# Mutating an antibody Fv against a Pandoraea permease

The site on this Pandoraea permease posed a mixed chemical problem. A helix rich in basic side chains ran out into a short tail of small residues, next to an acidic loop and a tryptophan. A binder had to accommodate charge, exposed backbone and nonpolar surface within one footprint.

Target sequence, possibly one domain of the protein: MPLSPPDFIGILGAAFVVLAYFLNQTDRLSSGDWRFPAINLSGSALITVSLVYNPNPASLLIEIFWGAISLYGLQKTLRRASA

Starting Fv: VH: QVQLPESGPRLVKPSETLSLTCSVSGESISSIYSTWTWIRQHPGKGLEWIGNINTFEIPHYSPSLKTRLTISIDTSKNQFYLRLNSATAADTAVYYCARVGPYYDENGNLYYVMDVWGQGTTVTVSS VL: DIVMTQSPLSLPVTPGEPASISCRSSQSLEDLDGENDLDWYLQKPGQSPQLLIYLASNRASGVPDRFSGSGSGTYFTLKISRVEAEDVGVYYCMQTFHPPQTFGQGTKVEIK

All structures and binding outcomes here were computed, and none was tested by experiment. H: and L: mark the binder's heavy and light chains, each numbered sequentially, and unprefixed residues belong to the target. Each mutant was compared with the reference, the best design up to that point.

## 1. H:G108R

Upon H:G108R, the complex was predicted to form more readily. The glycine in CDR-H3 had only grazed S30, whereas arginine reached D27 and made a salt bridge. A long cation suited this acidic loop, which probably outweighed the loss of L:D31 packing against K76. The mutant became the reference.

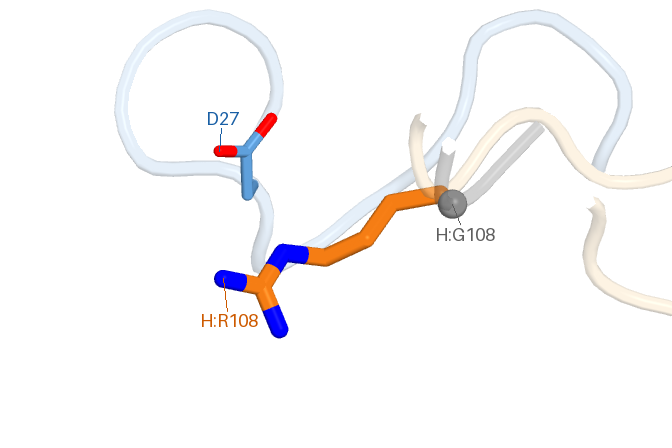
H:G108R beside D27, with the old side chain in gray, the new one in orange and target residues in blue. Throughout, dashed lines are the polar contacts of just the one model drawn; only those that persist from model to model count as bonds in the text.

## 2. L:D39Q and L:Q101L

The predicted binding outlook for L:D39Q with L:Q101L was neutral. Removing the charge at L:39 cost a salt bridge to R80, but L:D31 and L:E35 paired with that arginine instead, suggesting that the acidic CDR-L1 could compensate. Leucine at L:101 lay against A83 as glutamine had, while H:V100 lost A83 and H:Y112 lost its backbone hydrogen bond to R80. Neither mutation was kept.

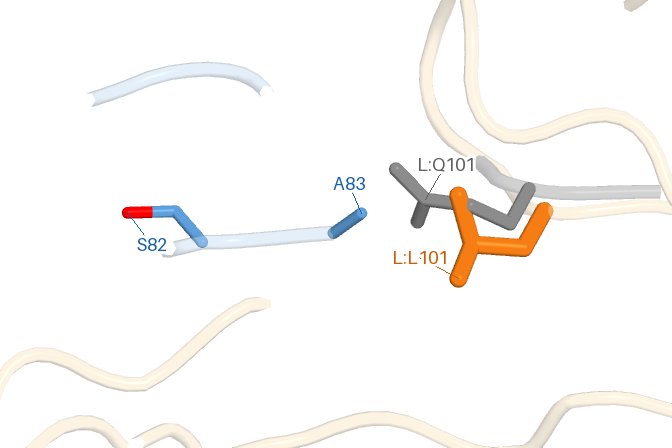
L:Q101L with S82 and A83.

## 3. H:Y33G and L:Y54L

With H:Y33G and L:Y54L, the binder was expected to bind far worse, and no reliable pose emerged. H:Y33 in CDR-H1 had covered W34, L78 and A81, while the framework residue L:Y54 had only brushed R80. Stripping the ring from that nonpolar patch seemed the likelier cause, though the pair did not separate the effects.

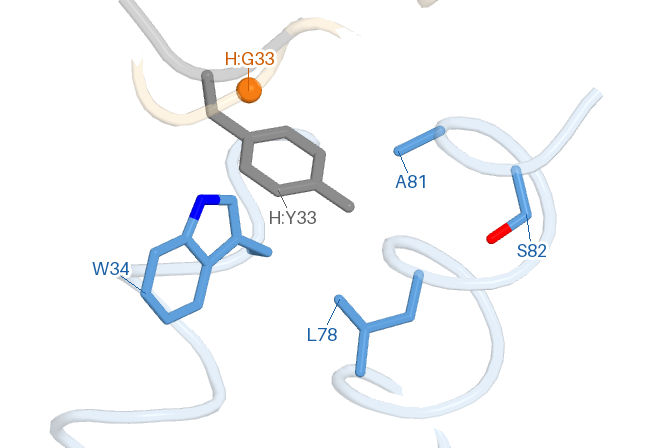
H:Y33G with W34, L78, A81 and S82.

## 4. H:L110I and L:D39E

Upon H:L110I and L:D39E, the complex was predicted to form far less readily. H:L110 in CDR-H3 had rested on D33 and hydrogen-bonded to S30 through its backbone, and L:D39 had paired with R80. Both substitutions preserved chemistry but altered shape, by moving a branch or lengthening an acid. With no trustworthy pose, neither could be singled out.

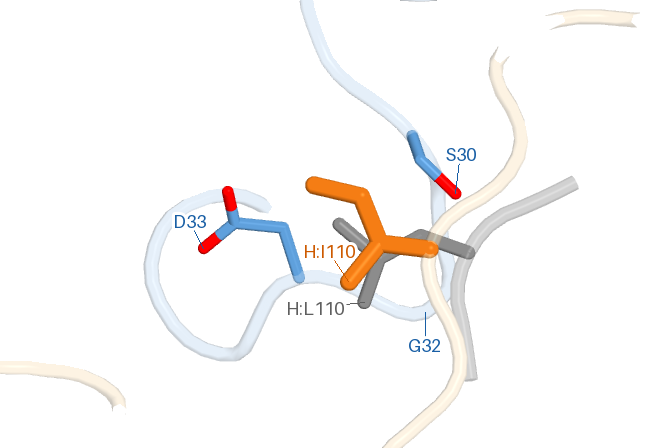
H:L110I with S30, G32 and D33.

## 5. H:H60N

For H:H60N, the computed binding outlook was neutral. Neither histidine nor asparagine at this CDR-H2 position made lasting contact with the target, consistent with the lack of effect. The reference was unchanged.

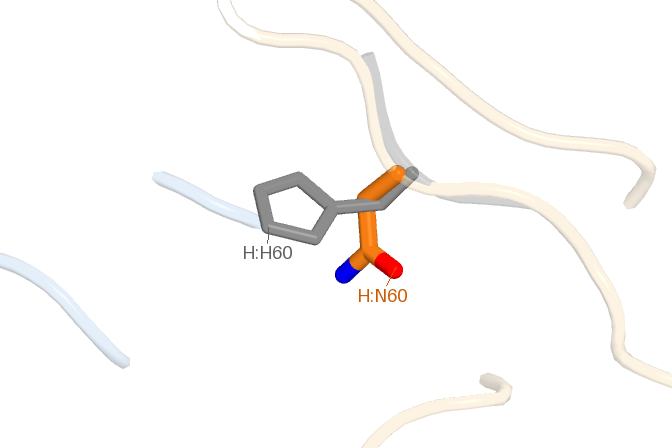
H:H60N, with no target residue close enough to draw.

## 6. H:H60N and L:P99F

With H:H60N and L:P99F, the binder was expected to bind better. Neither position engaged the target before or after. In CDR-L3, however, L:F97 gained packing against R79, and L:Q101 gained a hydrogen bond to the S82 backbone. The salt bridges from H:R108 to D27 and from L:D31 to K76 disappeared, as did the backbone bond from L:L32 to Y72.

Since H:H60N alone had been neutral, L:P99F was implicated, by itself or in combination. Replacing the constrained proline may have let CDR-L3 settle differently. Both mutations entered the reference.

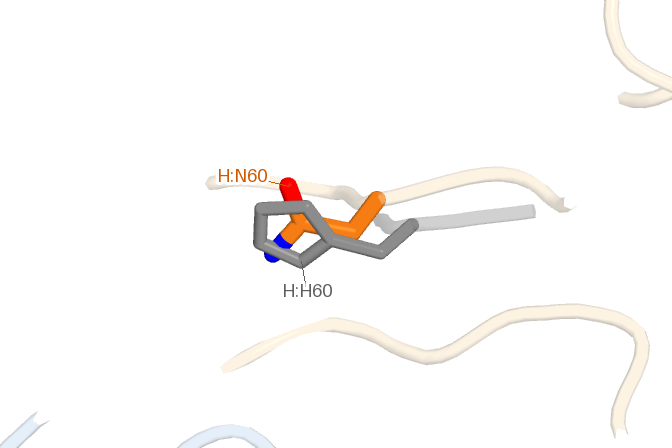
H:H60N, with no target residue within drawing range.

## 7. H:Y112F and H:M114F

Upon H:Y112F and H:M114F, modelled complex formation was far less favorable, and the pose was uncertain. In CDR-H3, H:Y112 had lain against R80 and A81, with a backbone hydrogen bond to R80, while H:M114 had only skimmed A83. Phenylalanine could in principle keep the tyrosine's contacts, so the missing hydroxyl or crowding by a rigid ring at H:114 were both possible causes.

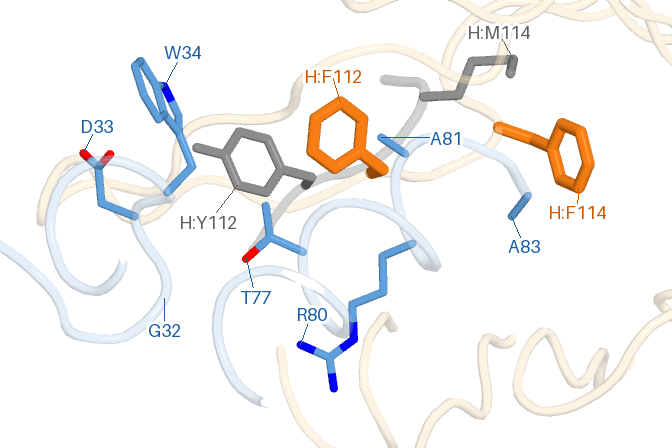
H:Y112F and H:M114F with G32, D33, W34, T77, R80, A81 and A83.

## 8. H:F56L and L:L55M

The predicted outlook for H:F56L with L:L55M was neutral. The smaller leucine in CDR-H2 let go of W34, and methionine in CDR-L2 loosened the contact with R80. H:V100 also lost A81, while H:R108 came to rest against D27. The surrendered contacts appeared dispensable, or were offset, and neither mutation was retained.

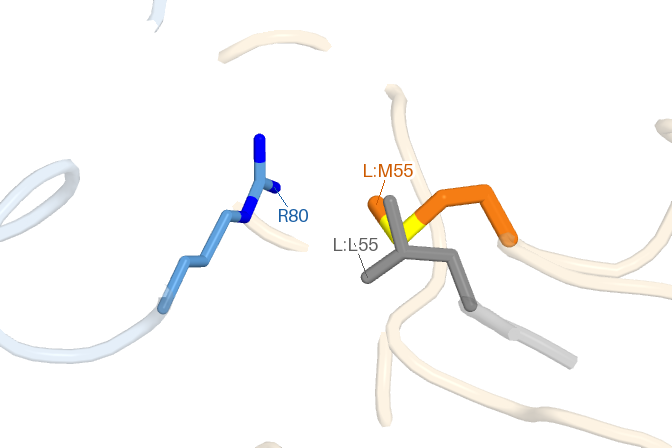
L:L55M beside R80.

## 9. H:I32T and L:N36S

With H:I32T and L:N36S, the binder was expected to bind better. These positions, in CDR-H1 and CDR-L1, had no persistent target contact in either form, so the contacts did not explain the gain. Each adjoined an interface residue, making an effect on loop shape conceivable. Both were carried forward.

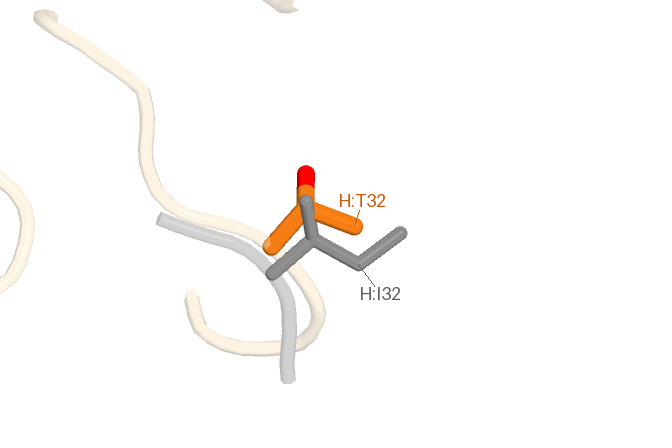
H:I32T, with no target residue near enough to show.

## 10. L:A60F and L:H98Y

Upon L:A60F and L:H98Y, the complex was predicted to form more readily. The new rings in CDR-L2 and CDR-L3 made no steady contact with the target, nor had the residues they replaced. The gain went unexplained and could not be assigned to either mutation. This mutant became the reference.

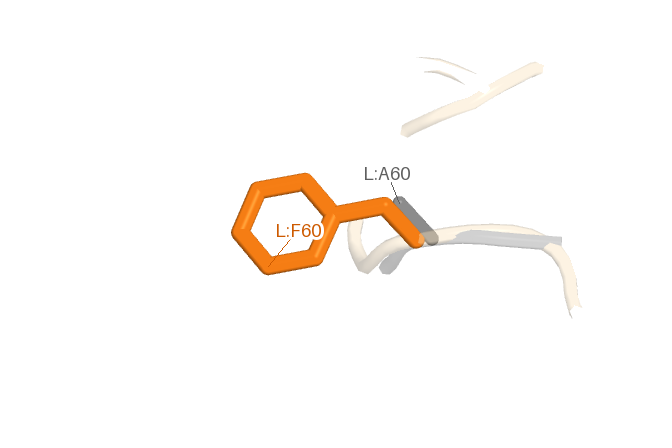
L:A60F, with no target residue in range.

## 11. H:Y112F and H:M114E

For H:Y112F with H:M114E, the computed outlook was strongly negative, with no dependable pose. In the current reference, H:Y112 packed against R80 and A81 and hydrogen-bonded to the W34 backbone, a bond that phenylalanine's side chain could not make. Glutamate at H:114 also put a negative charge where methionine had grazed the terminal A83. Both poor mutants with H:Y112F lacked the hydroxyl, but both had also lost the methionine.

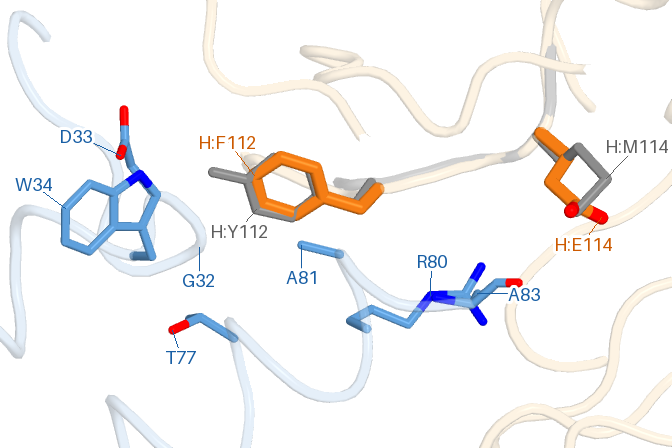
H:Y112F and H:M114E laid onto the earlier design's pose, with G32, D33, W34, T77, R80, A81 and A83.

## 12. H:Y33H

With H:Y33H, the binder was expected to bind worse. Histidine gave up the tyrosine's packing against W34 and A81, and instead leaned on R35 and hydrogen-bonded to it. H:T35 lost its packing against S82, and H:V100 against A81. This single mutation suggested that a smaller, more polar ring could not replace the broad nonpolar contact, even with a new hydrogen bond.

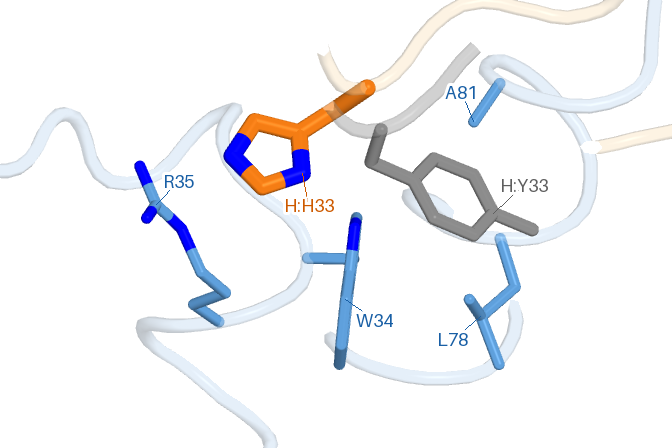
H:Y33H with W34, R35, L78 and A81.

## 13. H:T35V and L:L32M

Upon H:T35V and L:L32M, the complex was predicted to form far less readily. Valine resembles threonine in size but lacks its hydroxyl, and this CDR-H1 position lost its hydrogen bond to the A81 backbone and its packing against S82. Methionine in CDR-L1 still met Y72, as leucine had.

Elsewhere, H:Y112 lost its bond to W34 and L:D31 left Y72, while L:D31 and L:E35 gained salt bridges to K76. The missing threonine hydroxyl was a plausible cause, although it was not isolated.

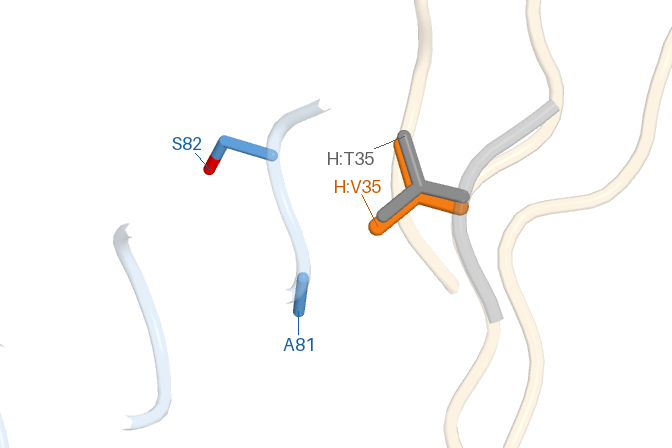
H:T35V with A81 and S82.

## 14. H:Y33S and H:Y112K

The predicted outlook for H:Y33S with H:Y112K was strongly negative, and no pose could be trusted. Both rings flanking A81 were removed. Serine was probably too small to cover W34, and lysine brought a positive charge to a position that had packed against R80. Either change could have been responsible.

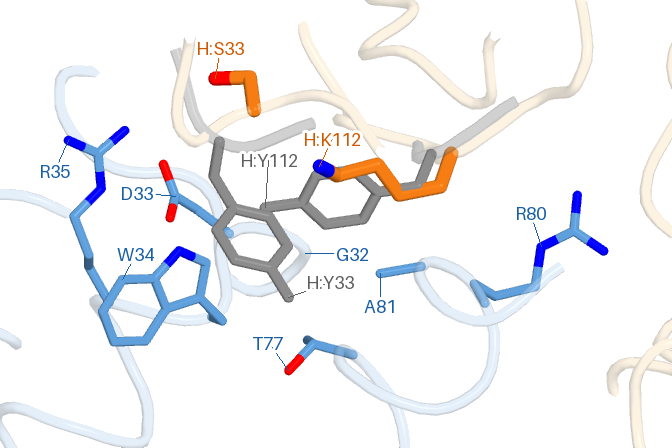
H:Y112K and H:Y33S with G32, D33, W34, R35, T77, R80 and A81.

## 15. H:Y112L and L:F97Y

With H:Y112L and L:F97Y, the binder was expected to bind far worse, and its placement was unresolved. Leucine offered neither a flat face for R80 and A81 nor a hydroxyl for W34. L:F97Y added a hydroxyl to the CDR-L3 ring that had rested on R79. The former looked more disruptive, but the effects were not separated.

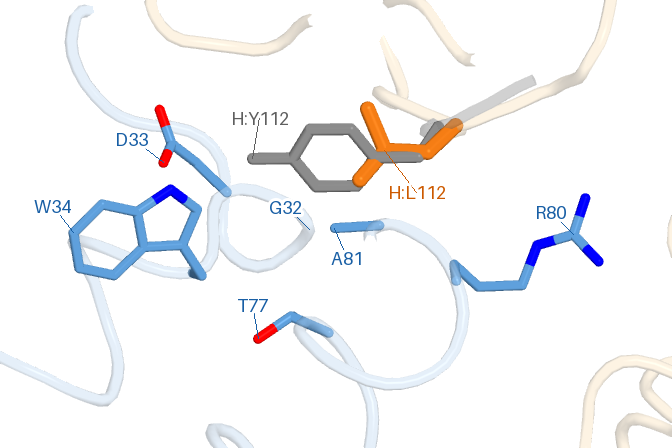
H:Y112L with G32, D33, W34, T77, R80 and A81.

## 16. H:L110I

Upon H:L110I alone, the complex was predicted to form far less readily. Isoleucine kept the backbone bond to S30 and the packing against G32 and D33, and even added packing against S30. However, H:Y112 lost its hydrogen bond to the W34 backbone. Branching closer to the main chain may have shifted CDR-H3 enough to misalign that tyrosine. This mutation might also have sufficed to explain mutant 4.

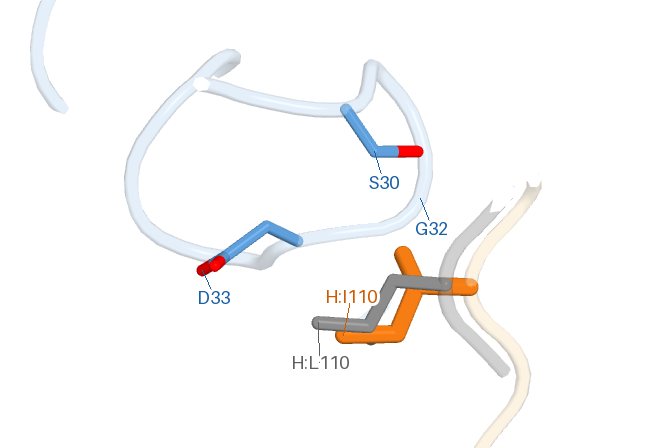
H:L110I next to S30, G32 and D33.

## 17. H:Y112L and L:Q101N

For H:Y112L with L:Q101N, the computed outlook was strongly negative, without a credible pose. Leucine again removed the ring and hydroxyl at H:112. L:Q101 had touched A83 and hydrogen-bonded to the backbones of S82 and A83, which the shorter asparagine may not have reached. Every mutant lacking H:Y112 had fared far worse in prediction, though each carried a second mutation.

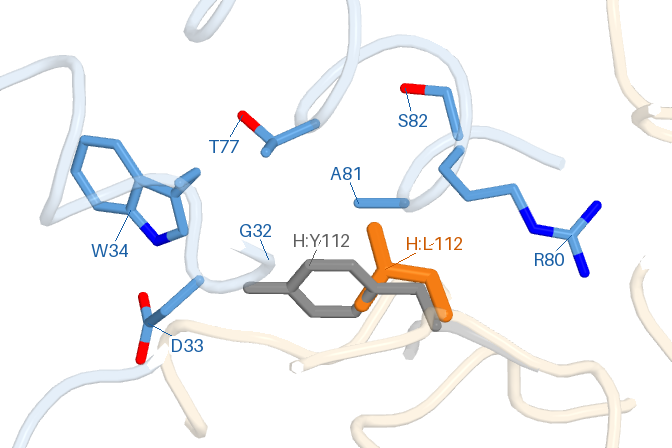
H:Y112L laid onto the earlier design's pose, with G32, D33, W34, T77, R80, A81 and S82.

## 18. H:Y33N and L:L32K

With H:Y33N and L:L32K, the binder was expected to bind far worse. Asparagine traded packing against W34 and A81 for a hydrogen bond to the target's D33, while lysine at L:32 still lay against Y72. As with H:Y33H, packing was lost between H:T35 and S82 and between H:V100 and A81, and here L:D31 also lost its bond to Y72.

New links from H:T32 to R35 and from L:D31 to K76 did not compensate. Loss of the ring fitted the earlier results at H:33, though a lysine near the basic helix may have contributed.

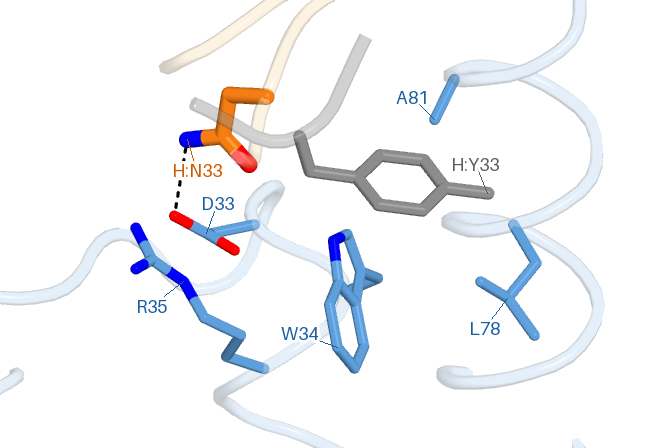
H:Y33N with D33, W34, R35, L78 and A81.

## The best design

Mutant 10 was the best overall, with a confidently modelled interface and far better predicted binding than the start. It carried H:I32T, H:H60N, H:G108R, L:N36S, L:A60F, L:H98Y and L:P99F. Of these positions, only H:108 held a steady target contact.

Final Fv: VH: QVQLPESGPRLVKPSETLSLTCSVSGESISSTYSTWTWIRQHPGKGLEWIGNINTFEIPNYSPSLKTRLTISIDTSKNQFYLRLNSATAADTAVYYCARVGPYYDENRNLYYVMDVWGQGTTVTVSS VL: DIVMTQSPLSLPVTPGEPASISCRSSQSLEDLDGESDLDWYLQKPGQSPQLLIYLASNRFSGVPDRFSGSGSGTYFTLKISRVEAEDVGVYYCMQTFYFPQTFGQGTKVEIK

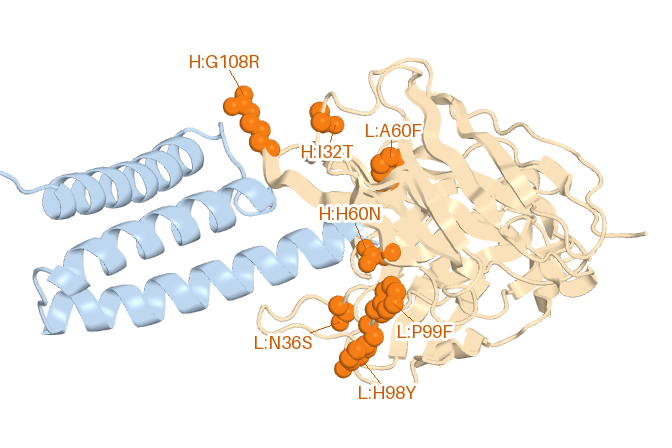
The whole final complex, with the target in pale blue, the binder in pale orange and side chains that differ from the start as orange spheres.

## What the predictions favored against this target

The predictions favored tyrosine at H:33 to cover W34 and A81, and leucine at H:110 against the target loop from S30 to D33. Single mutants supported both, as they did arginine at H:108 near D27, although its salt bridge did not persist. Paired mutants pointed to tyrosine at H:112, with a ring for R80 and A81 and a hydroxyl for the W34 backbone.

The tail's backbone was met by small or amide-bearing polar side chains at H:T35, H:N52 and L:Q101, with H:V100 against its alanines. On the basic helix, the acids L:D31, L:D33 and L:D37 paired with R79 or K76, while L:F97 packed against R79 and L:L32 against Y72. Individual salt bridges appeared exchangeable, and the later gains came from positions without direct contact.

The changes to avoid, according to the predictions, were smaller or more polar residues at H:33, isoleucine at H:110 and, less certainly, replacement of H:Y112 or loss of the H:T35 hydroxyl. Added polar contacts did not make up for disturbed packing around W34 and A81.